Mutating a nanobody against a GreA/GreB C-terminal domain protein

The target is a transcription elongation factor GreA/GreB C-terminal domain-containing protein from a Verrucomicrobiota bacterium.

Target sequence: MSRAFVREDVDPPERSGRKRSASGLPPGAVNYITARGAARLQAELAGSCAVGDKSERTTELKRILGSVKIVEPPDGSSKSVSFGATVSLRDPHDKTETHTIVGVDELDLEPDAVSWISPLGKALLASQLGDRITLEDGRTVKIVKIE

Starting nanobody, numbered sequentially: QVQLQESGGGLVQAGGSLRLSCAASGGTISDYNMAWFRQAPGKAREFAAGIVVIPNVTDYEDSVKGRFTISRDNAKNTMYLQMNSLKPEDTAVYYCAARVSDPFYPDWSDKNFDYWGKGTQVTVSS

Computed backbone of the complex, before any changes:
Amino acid sequence: MSRAFVREDVDPPERSGRKRSASGLPPGAVNYITARGAARLQAELAGSCAVGDKSERTTELKRILGSVKIVEPPDGSSKSVSFGATVSLRDPHDKTETHTIVGVDELDLEPDAVSWISPLGKALLASQLGDRITLEDGRTVKIVKIE
Amino acid sequence: QVQLQESGGGLVQAGGSLRLSCAASGGTISDYNMAWFRQAPGKAREFAAGIVVIPNVTDYEDSVKGRFTISRDNAKNTMYLQMNSLKPEDTAVYYCAARVSDPFYPDWSDKNFDYWGKGTQVTVSS
């Protein structure tokens, strides 16, 4: 049985046509979004409103933007992984991969996005520069850069 | 059981700056959501600033946003509150507080915090 970090990734139509929103979060959870992600959604909504678009996407954008808490970038000096950070991981074979920890409503907007509520996102957010993490595929990787 | 000790309070002129520290012992601060509360004379204790450990984000009461910065140094097991552009209405006893982290809606009510420091006085003269 495969355990992907984000189960929504195995439901292809919902990524392109209909996005999970804050209702997919645990009860009482805050719907965090990066400042960059919020700006992208705000720009998309503004464009849709300018041409009078009343699609399901436009309605969903209004609901999302009414529910999110926008997270400003941290001051940049912390060694701890924060919401919105891009983390570089190095595996035992000296290969690197990157992940950017974001809110659930911006996953399709960010390259290398990892949901903050996913197993990987939670593991990264509990970590600091130099820490080692065991990934779902069994590899032990090291955090070598936080930006 | 984590134990919390504030320091860095004092008297400062309006417009000045002050940095509070909250040293923790008996527990690791990265296991807790942490906050600063303040109690002005004759008033209820109120939330000022907090850190939600997962997803490692900060939150501020509106009257201090832009002037106060909460931070922590896990290596020193210490939380800080940098207070800039201080006003006489910032005069209060400042308390650090902790609760065991879990995914939650950030309800910064003092009733939700299990561990408290003894407080440090901040006085801002006009």
């Amino acid at each position: 049985m495969s355990r992907a970090f984000v189960r929504e990734d195995v439901d292809p139509p919902e990524r392109s046509g209909r996005k999970r929103s804050a209702s997919g979060l645990p009860p009482g959870a805050v719907n965090y979004i990066t400042a960059r992600g919020a700006a992208r959604l705000q720009a998309e909504l503004a464009g849709s409103c300018a041409v009078g678009d009343k699609s399901e996407r436009t309605t969903e954008l209004k609901r999302i933007l009414g529910s999110v808490k926008i997270v400003e970038p941290p001051d940049g000096s912390s060694k701890s992984v924060s919401f919105g950070a891009t983390v570089s991981l190095r595996d035992p074979h000296d290969k690197t991969e990157t992940h950017t920890i974001v809110g659930v409503d911006e996953l399709d907007l960010e390259p290398d996005a990892v949901s903050w509520i996913s197993p990987l996102g939670k593991a990264l957010l509990a970590s600091q520069l130099g820490d080692r993490i065991t990934l779902e595929d069994g590899r032990t990787v090291k955090i070598v850069k936080i930006e | 059981q984590v134990q919390l000790q504030e320091s860095g309070g004092g008297l400062v002129q309006a417009g000045g700056s002050l940095r509070l520290s909250c040293a923790a012992s008996g527990g690791t601060i990265s296991d807790y959501n942490m906050a600063w509360f303040r109690q002005a004379p004759g008033k209820a204790r109120e939330f000022a600033a907090g850190i939600v450990v997962i997803p490692n984000v900060t939150d501020y009461e509106d009257s201090v946003k832009g002037r106060f910065t909460i931070s922590r140094d896990n290596a020193k097991n210490t939380m800080y509150l940098q207070m800039n552009s201080l006003k006489p209405e910032d005069t209060a006893v400042y308390y650090c507080a902790a609760r065991v982290s879990d995914p939650f809606y950030p309800d910064w009510s003092d009733k939700n915090f299990d561990y408290w420091g003894k407080g440090t006085q901040v006085t801002v003269s006009s």

Nothing here is measured in a lab: every structure and every effect is a computed prediction.

Is the effect of the nanobody mutations Pro55→Asn and Phe104→Ile on affinity positive, negative, or null? Prediction: negative. In the parent sequence, Pro55 of CDR2 rests against target Tyr32, Phe83, Trp116 and Leu125, with a backbone hydrogen bond to Phe83, while Phe104 of CDR3 only grazes the target. The mutant cannot be placed reliably. Polar asparagine may suit that hydrophobic patch poorly.

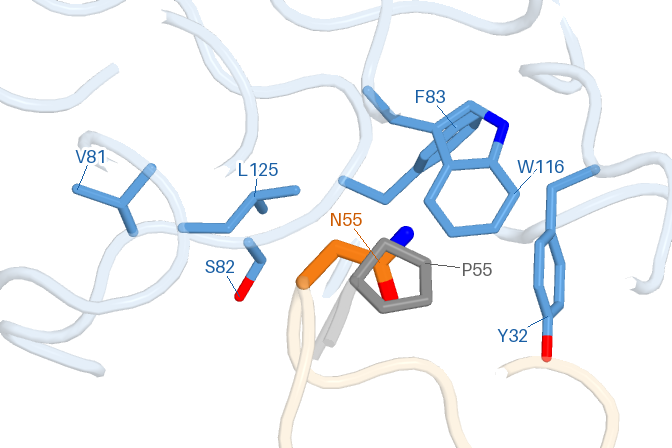
Pro55→Asn overlaid on the parent pose near target Tyr32, Phe83 and Trp116, with the old side chain gray, the new orange and target residues blue. Each close-up shows one of several predicted models, with close polar atoms joined by dashes; the text counts only contacts that most of the models share.

Is binding diminished in the Pro55→Ser, Val57→Thr mutant? Prediction: yes, diminished. Val57, also in CDR2, lies against target Tyr32, Val71 and Phe83. Both mutations bring hydroxyls to a largely nonpolar surface, which could explain why no dependable pose emerges.

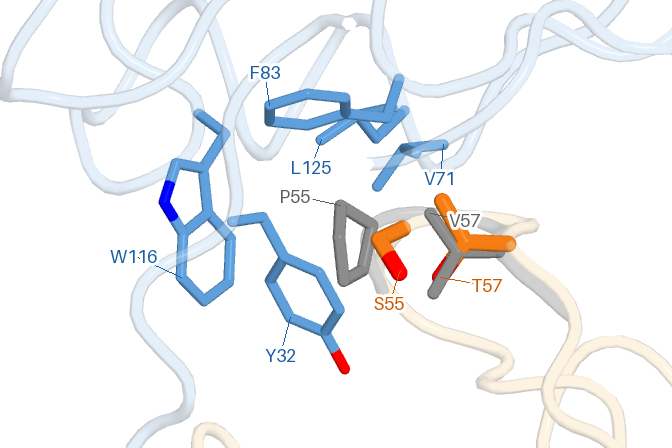
Pro55→Ser and Val57→Thr overlaid on the parent pose, beside target Tyr32, Val71 and Phe83.

Is binding better after Asn56→Glu and Asp59→Asn, or not? Prediction: not; it's worse. In CDR2, Asn56 hydrogen-bonds to target Ser82 and the Val81 backbone, and Asp59 forms a salt bridge with target Lys69. The mutant's pose is uncertain, but glutamate cannot donate a hydrogen bond as the amide does, and neutral Asn59 cannot form a salt bridge.

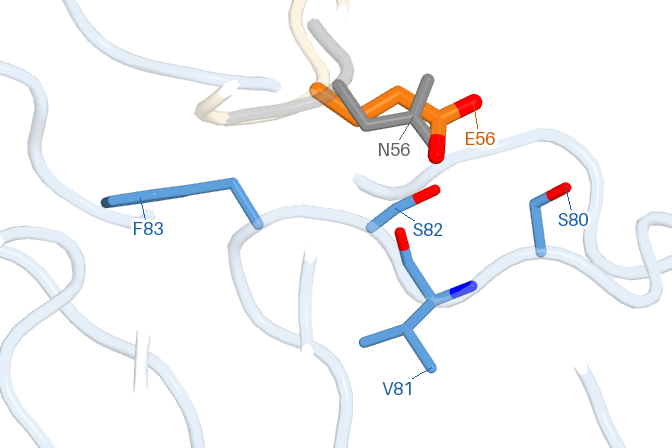
Asn56→Glu overlaid on the parent pose, beside target Val81 and Ser82.

Do Val52→Ile and Ile54→Tyr, both in CDR2, have a positive, negative, or null effect on affinity? Prediction: strongly positive. Position 52 skims target Tyr32 before and after. Ile54 only brushed target Trp116, whereas Tyr54 hydrogen-bonds to its backbone and packs against Trp116 and the helix residues Lys122 and Leu125. A larger ring with a polar tip probably explains the gain, though it is not tested alone. This mutant becomes the parent sequence.

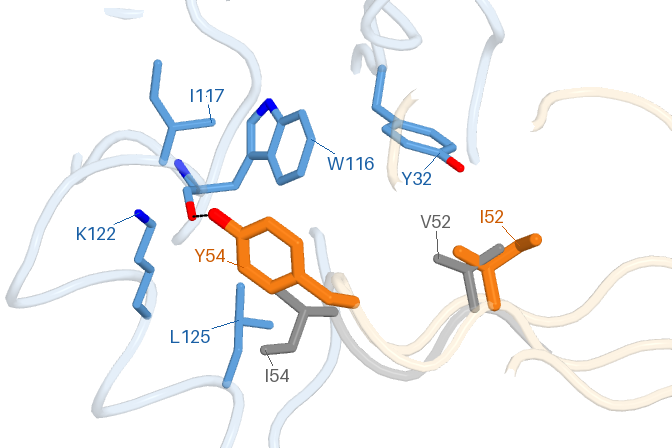
Ile54→Tyr and Val52→Ile, with target Tyr32, Trp116, Lys122 and Leu125.

Is binding weakened in the Val57→Ile, Pro106→Tyr mutant? Prediction: no; it is enhanced. Ile57 keeps valine's target partners, Tyr32, Val71 and Phe83, with an extra carbon to bury. In CDR3, Pro106 had only light contact with target Val30, while Tyr106 lies against both Val30 and Tyr32. Fuller packing at either position may help, and both mutations are kept.

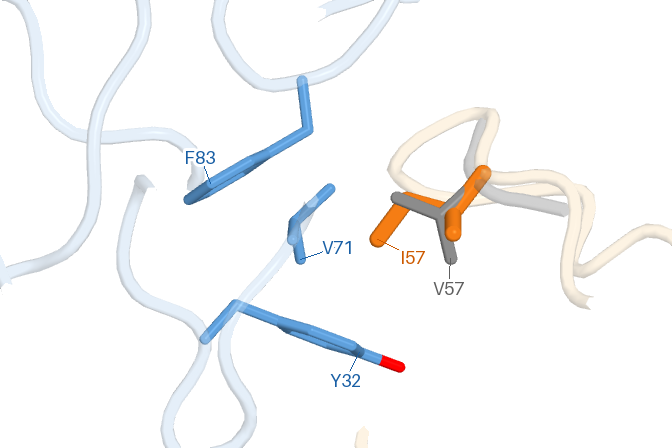
Val57→Ile, with target Tyr32, Val71 and Phe83.

Does binding improve after Asn56→Leu and Asp59→Lys, or not? Prediction: not; it's far worse, with no trustworthy pose. Leucine's side chain cannot hydrogen-bond to the target's Val81 backbone, and Lys59 would put a positive charge opposite target Lys69. Either could be responsible.

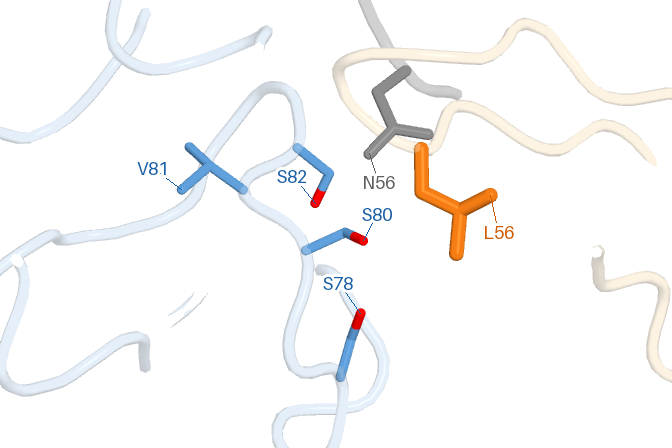
Asn56→Leu overlaid on the parent pose, beside target Ser80, Val81 and Ser82.

Is the effect of Asp59→Glu and Tyr106→Val on affinity positive, negative, or null? Prediction: about null. Glutamate preserves the salt bridge to target Lys69, while the smaller valine hardly reaches target Val30 and Tyr32. The backbone hydrogen bond to Val30 passes from nanobody Phe104 to Pro103, and small contacts gained elsewhere may compensate. The parent sequence stays.

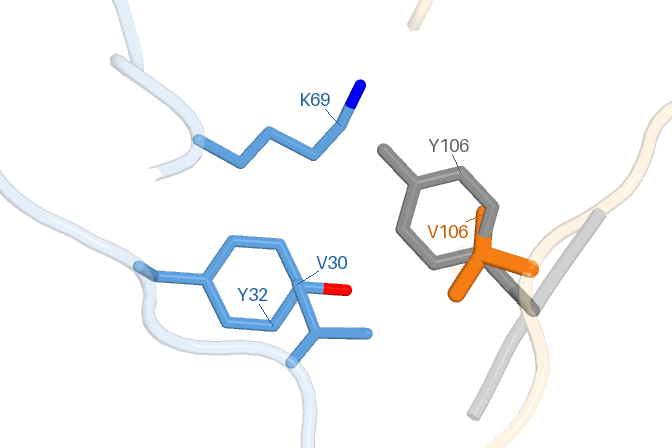
Tyr106→Val, with target Val30, Tyr32 and Lys69.

Is binding diminished in the Pro55→Tyr, Asn56→Thr mutant? Prediction: yes, greatly, and the pose is unresolved. Tyrosine may be too bulky for proline's seat among target Tyr32, Phe83, Trp116 and Leu125, and it gives up proline's backbone rigidity. Threonine also removes the amide at 56.

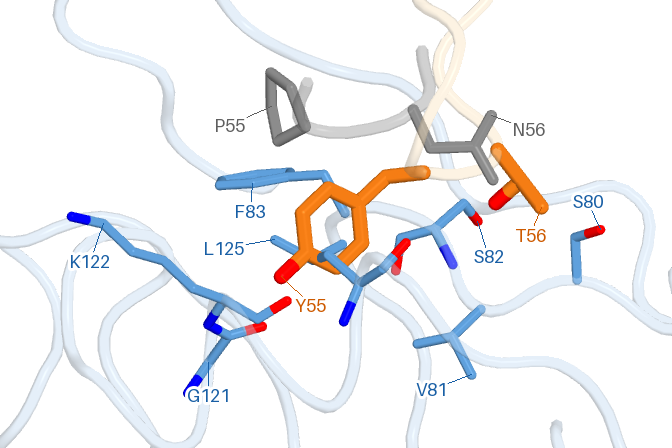
Pro55→Tyr and Asn56→Thr overlaid on the parent pose, near target Val81, Phe83 and Leu125.

Is binding better after Ile57→Tyr and Tyr105→Ile, or not? Prediction: not better; about unchanged. The nanobody adopts a different pose, with Tyr57 on target Ala126, away from Tyr32, Val71 and Phe83. In CDR3, Tyr105 hydrogen-bonded to the target's Pro27 backbone and lay on Gly28 and Ala29, whereas Ile105 finds no lasting partner. The contacts do not explain the tie, and neither mutation is kept.

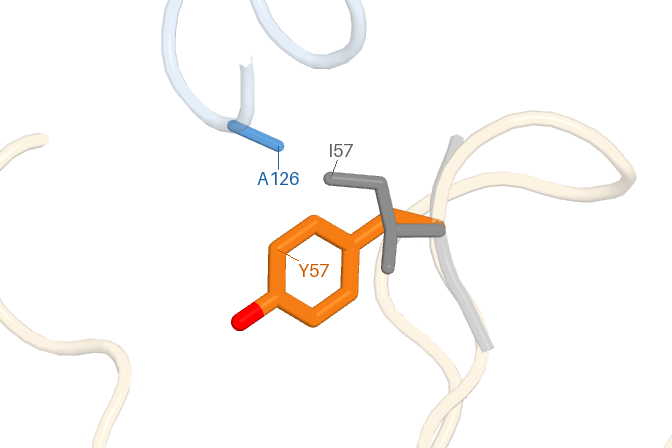
Ile57→Tyr beside target Ala126, with the parent overlaid on the new pose.

Taken together, are Asn56→Thr and Phe104→Tyr positive, negative, or null for affinity? Prediction: negative. In this parent sequence, Phe104 nestles among target Leu25, Pro26, Ala29, Trp116 and Ile117, but Tyr104, in a shifted pose, rests only on Gly28. Thr56 trades the hydrogen bond to target Val81 for bonds to the Phe83 and Leu125 backbones, and the Asp59 salt bridge disappears. The lost hydrophobic packing may outweigh the new bonds.

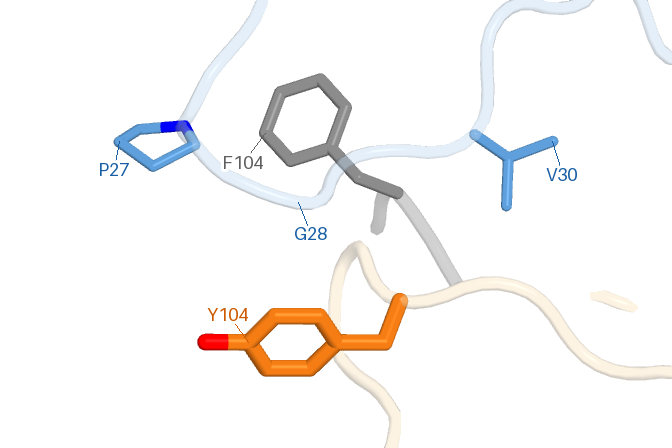
Phe104→Tyr near target Pro27, Gly28 and Val30, with the parent overlaid on the new pose.

Is binding reduced in the CDR3 mutant Val100→Thr, Pro103→Leu? Prediction: no; it is enhanced. Position 100 has no stable target contact either way. Pro103 only grazed target Trp116, but Leu103 packs against Pro26, Ala29 and Trp116 and takes over the backbone hydrogen bond to Val30. Leucine seems to assume Phe104's hydrophobic role as the pose shifts and Phe104 moves onto target Gly28. The Asp59 salt bridge is lost, so it appears dispensable here. Both mutations join the parent sequence.

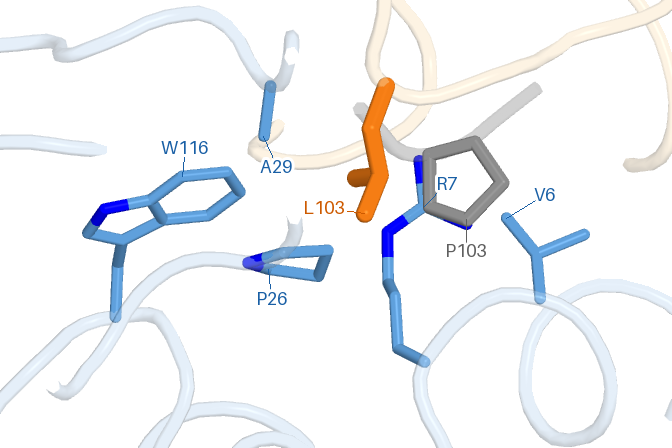
Pro103→Leu, with target Pro26, Ala29 and Trp116.

Is binding stronger after Ser30→Val and Phe104→Ile, or not? Prediction: not; it's weaker. The nanobody's position 30, in CDR1, gains a contact with target Ala126, while Ile104 only brushes target Pro27 and Gly28. The pose moves and other contacts form, but Tyr54 loses its hydrogen bond to target Trp116, Pro55 leaves Leu125, and Asn56 leaves Ser82. Loosening CDR2 probably costs more than the new contacts return.

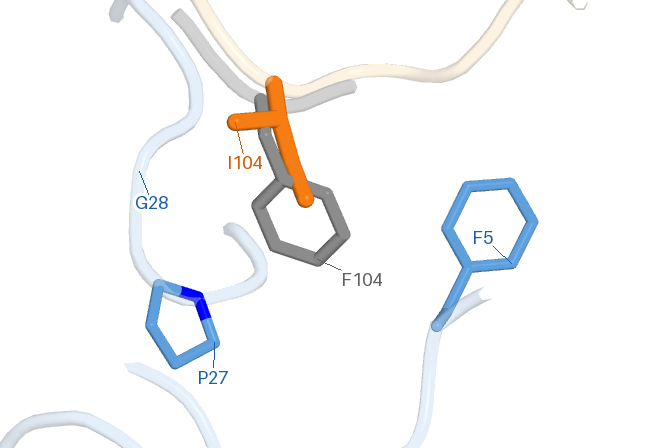
Phe104→Ile near target Pro27 and Gly28, with the parent overlaid on the new pose.

Is the effect of Pro55→Phe and Ile57→Val on affinity positive, negative, or null? Prediction: strongly negative, with no credible pose. Valine has already sat against target Tyr32, Val71 and Phe83 in earlier parents, so suspicion falls on Phe55. Hydrophobicity alone seems insufficient there; proline's compact, rigid shape may matter.

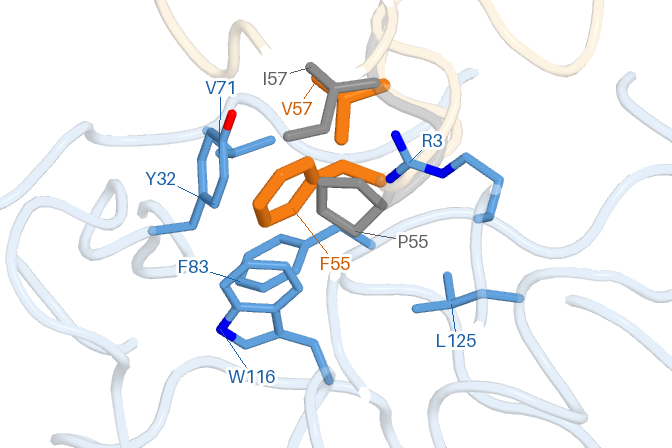
Pro55→Phe and Ile57→Val overlaid on the parent pose, near target Tyr32, Phe83 and Trp116.

Is binding diminished in the Ser101→Asn, Leu103→Phe mutant? Prediction: yes, diminished. In CDR3, position 101 loses a faint contact with target Arg3. Phe103 keeps target Ala29, Trp116 and the backbone bond to Val30, but loses Pro26 as the pose shifts. A flat ring may fit this spot less well than branched leucine.

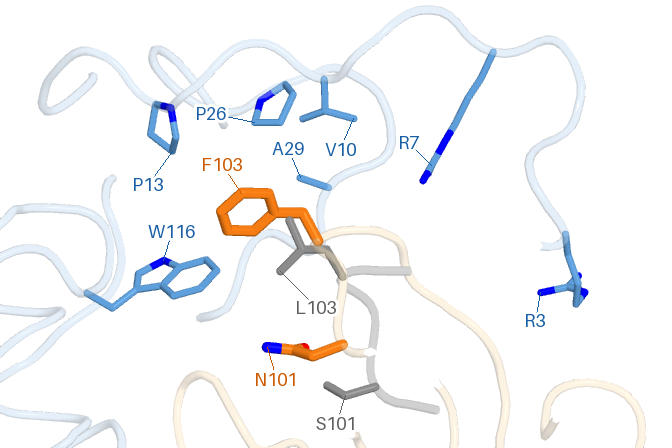
Leu103→Phe and Ser101→Asn, with target Arg3, Pro26, Ala29 and Trp116.

Is binding better after Phe104→Tyr and Tyr105→Phe, or not? Prediction: better, yes. With a shift in pose, Tyr104 adds target Ala29 to the Gly28 contact, and position 105 goes from skimming target Gly28 and Val30 to skimming Val30 and Tyr32. These small changes explain little. Tyr104 appeared earlier in a weaker mutant, but that one also carried Thr56 and lacked Leu103, so context may matter. Both mutations are kept.

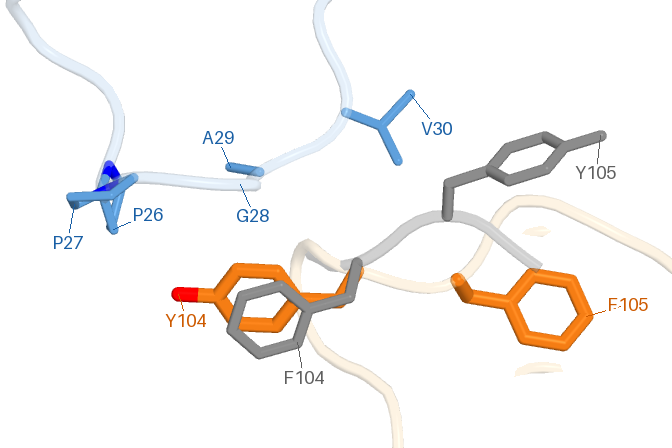
Phe104→Tyr and Tyr105→Phe, with target Gly28, Ala29 and Val30.

This mutant is the best overall, with a confidently modelled interface and predicted binding far better than the starting nanobody's. It carries Val52→Ile, Ile54→Tyr, Val57→Ile, Val100→Thr, Pro103→Leu, Phe104→Tyr, Tyr105→Phe and Pro106→Tyr.

Final sequence: QVQLQESGGGLVQAGGSLRLSCAASGGTISDYNMAWFRQAPGKAREFAAGIIVYPNITDYEDSVKGRFTISRDNAKNTMYLQMNSLKPEDTAVYYCAARTSDLYFYDWSDKNFDYWGKGTQVTVSS

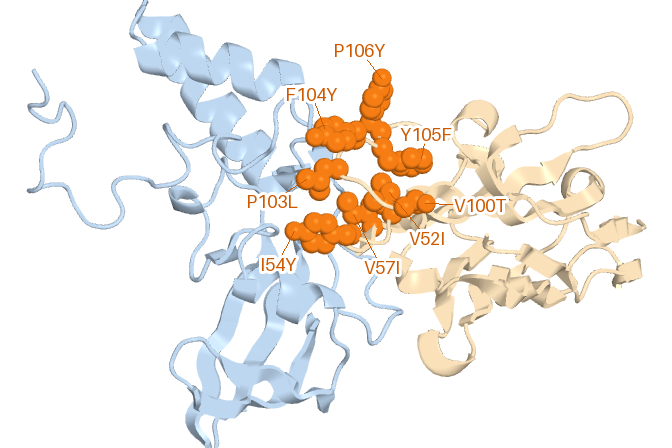
The final complex, with the target pale blue, the nanobody pale orange and side chains that differ from the start as orange spheres.

What, then, does this target want? The predictions favor a CDR2 that combines hydrophobic packing with hydrogen bonds to the target's backbone: Tyr54 against Trp116, Lys122 and Leu125, compact Pro55 among Tyr32, Phe83, Trp116 and Leu125, the Asn56 amide at Val81, and aliphatic Ile57 on Tyr32, Val71 and Phe83. In CDR3 they favor leucine at 103, against target Pro26, Ala29 and Trp116, with aromatic rings at 104 and 106 along target Gly28 to Val30, though valine is tolerated at 106.

They disfavor replacing Pro55 or Asn56, since every mutant that does so fares worse. They also suggest avoiding a positive charge at 59, a ring at 103, and contacts gained at CDR2's expense. Because the mutations always come in pairs, each of these preferences remains an inference.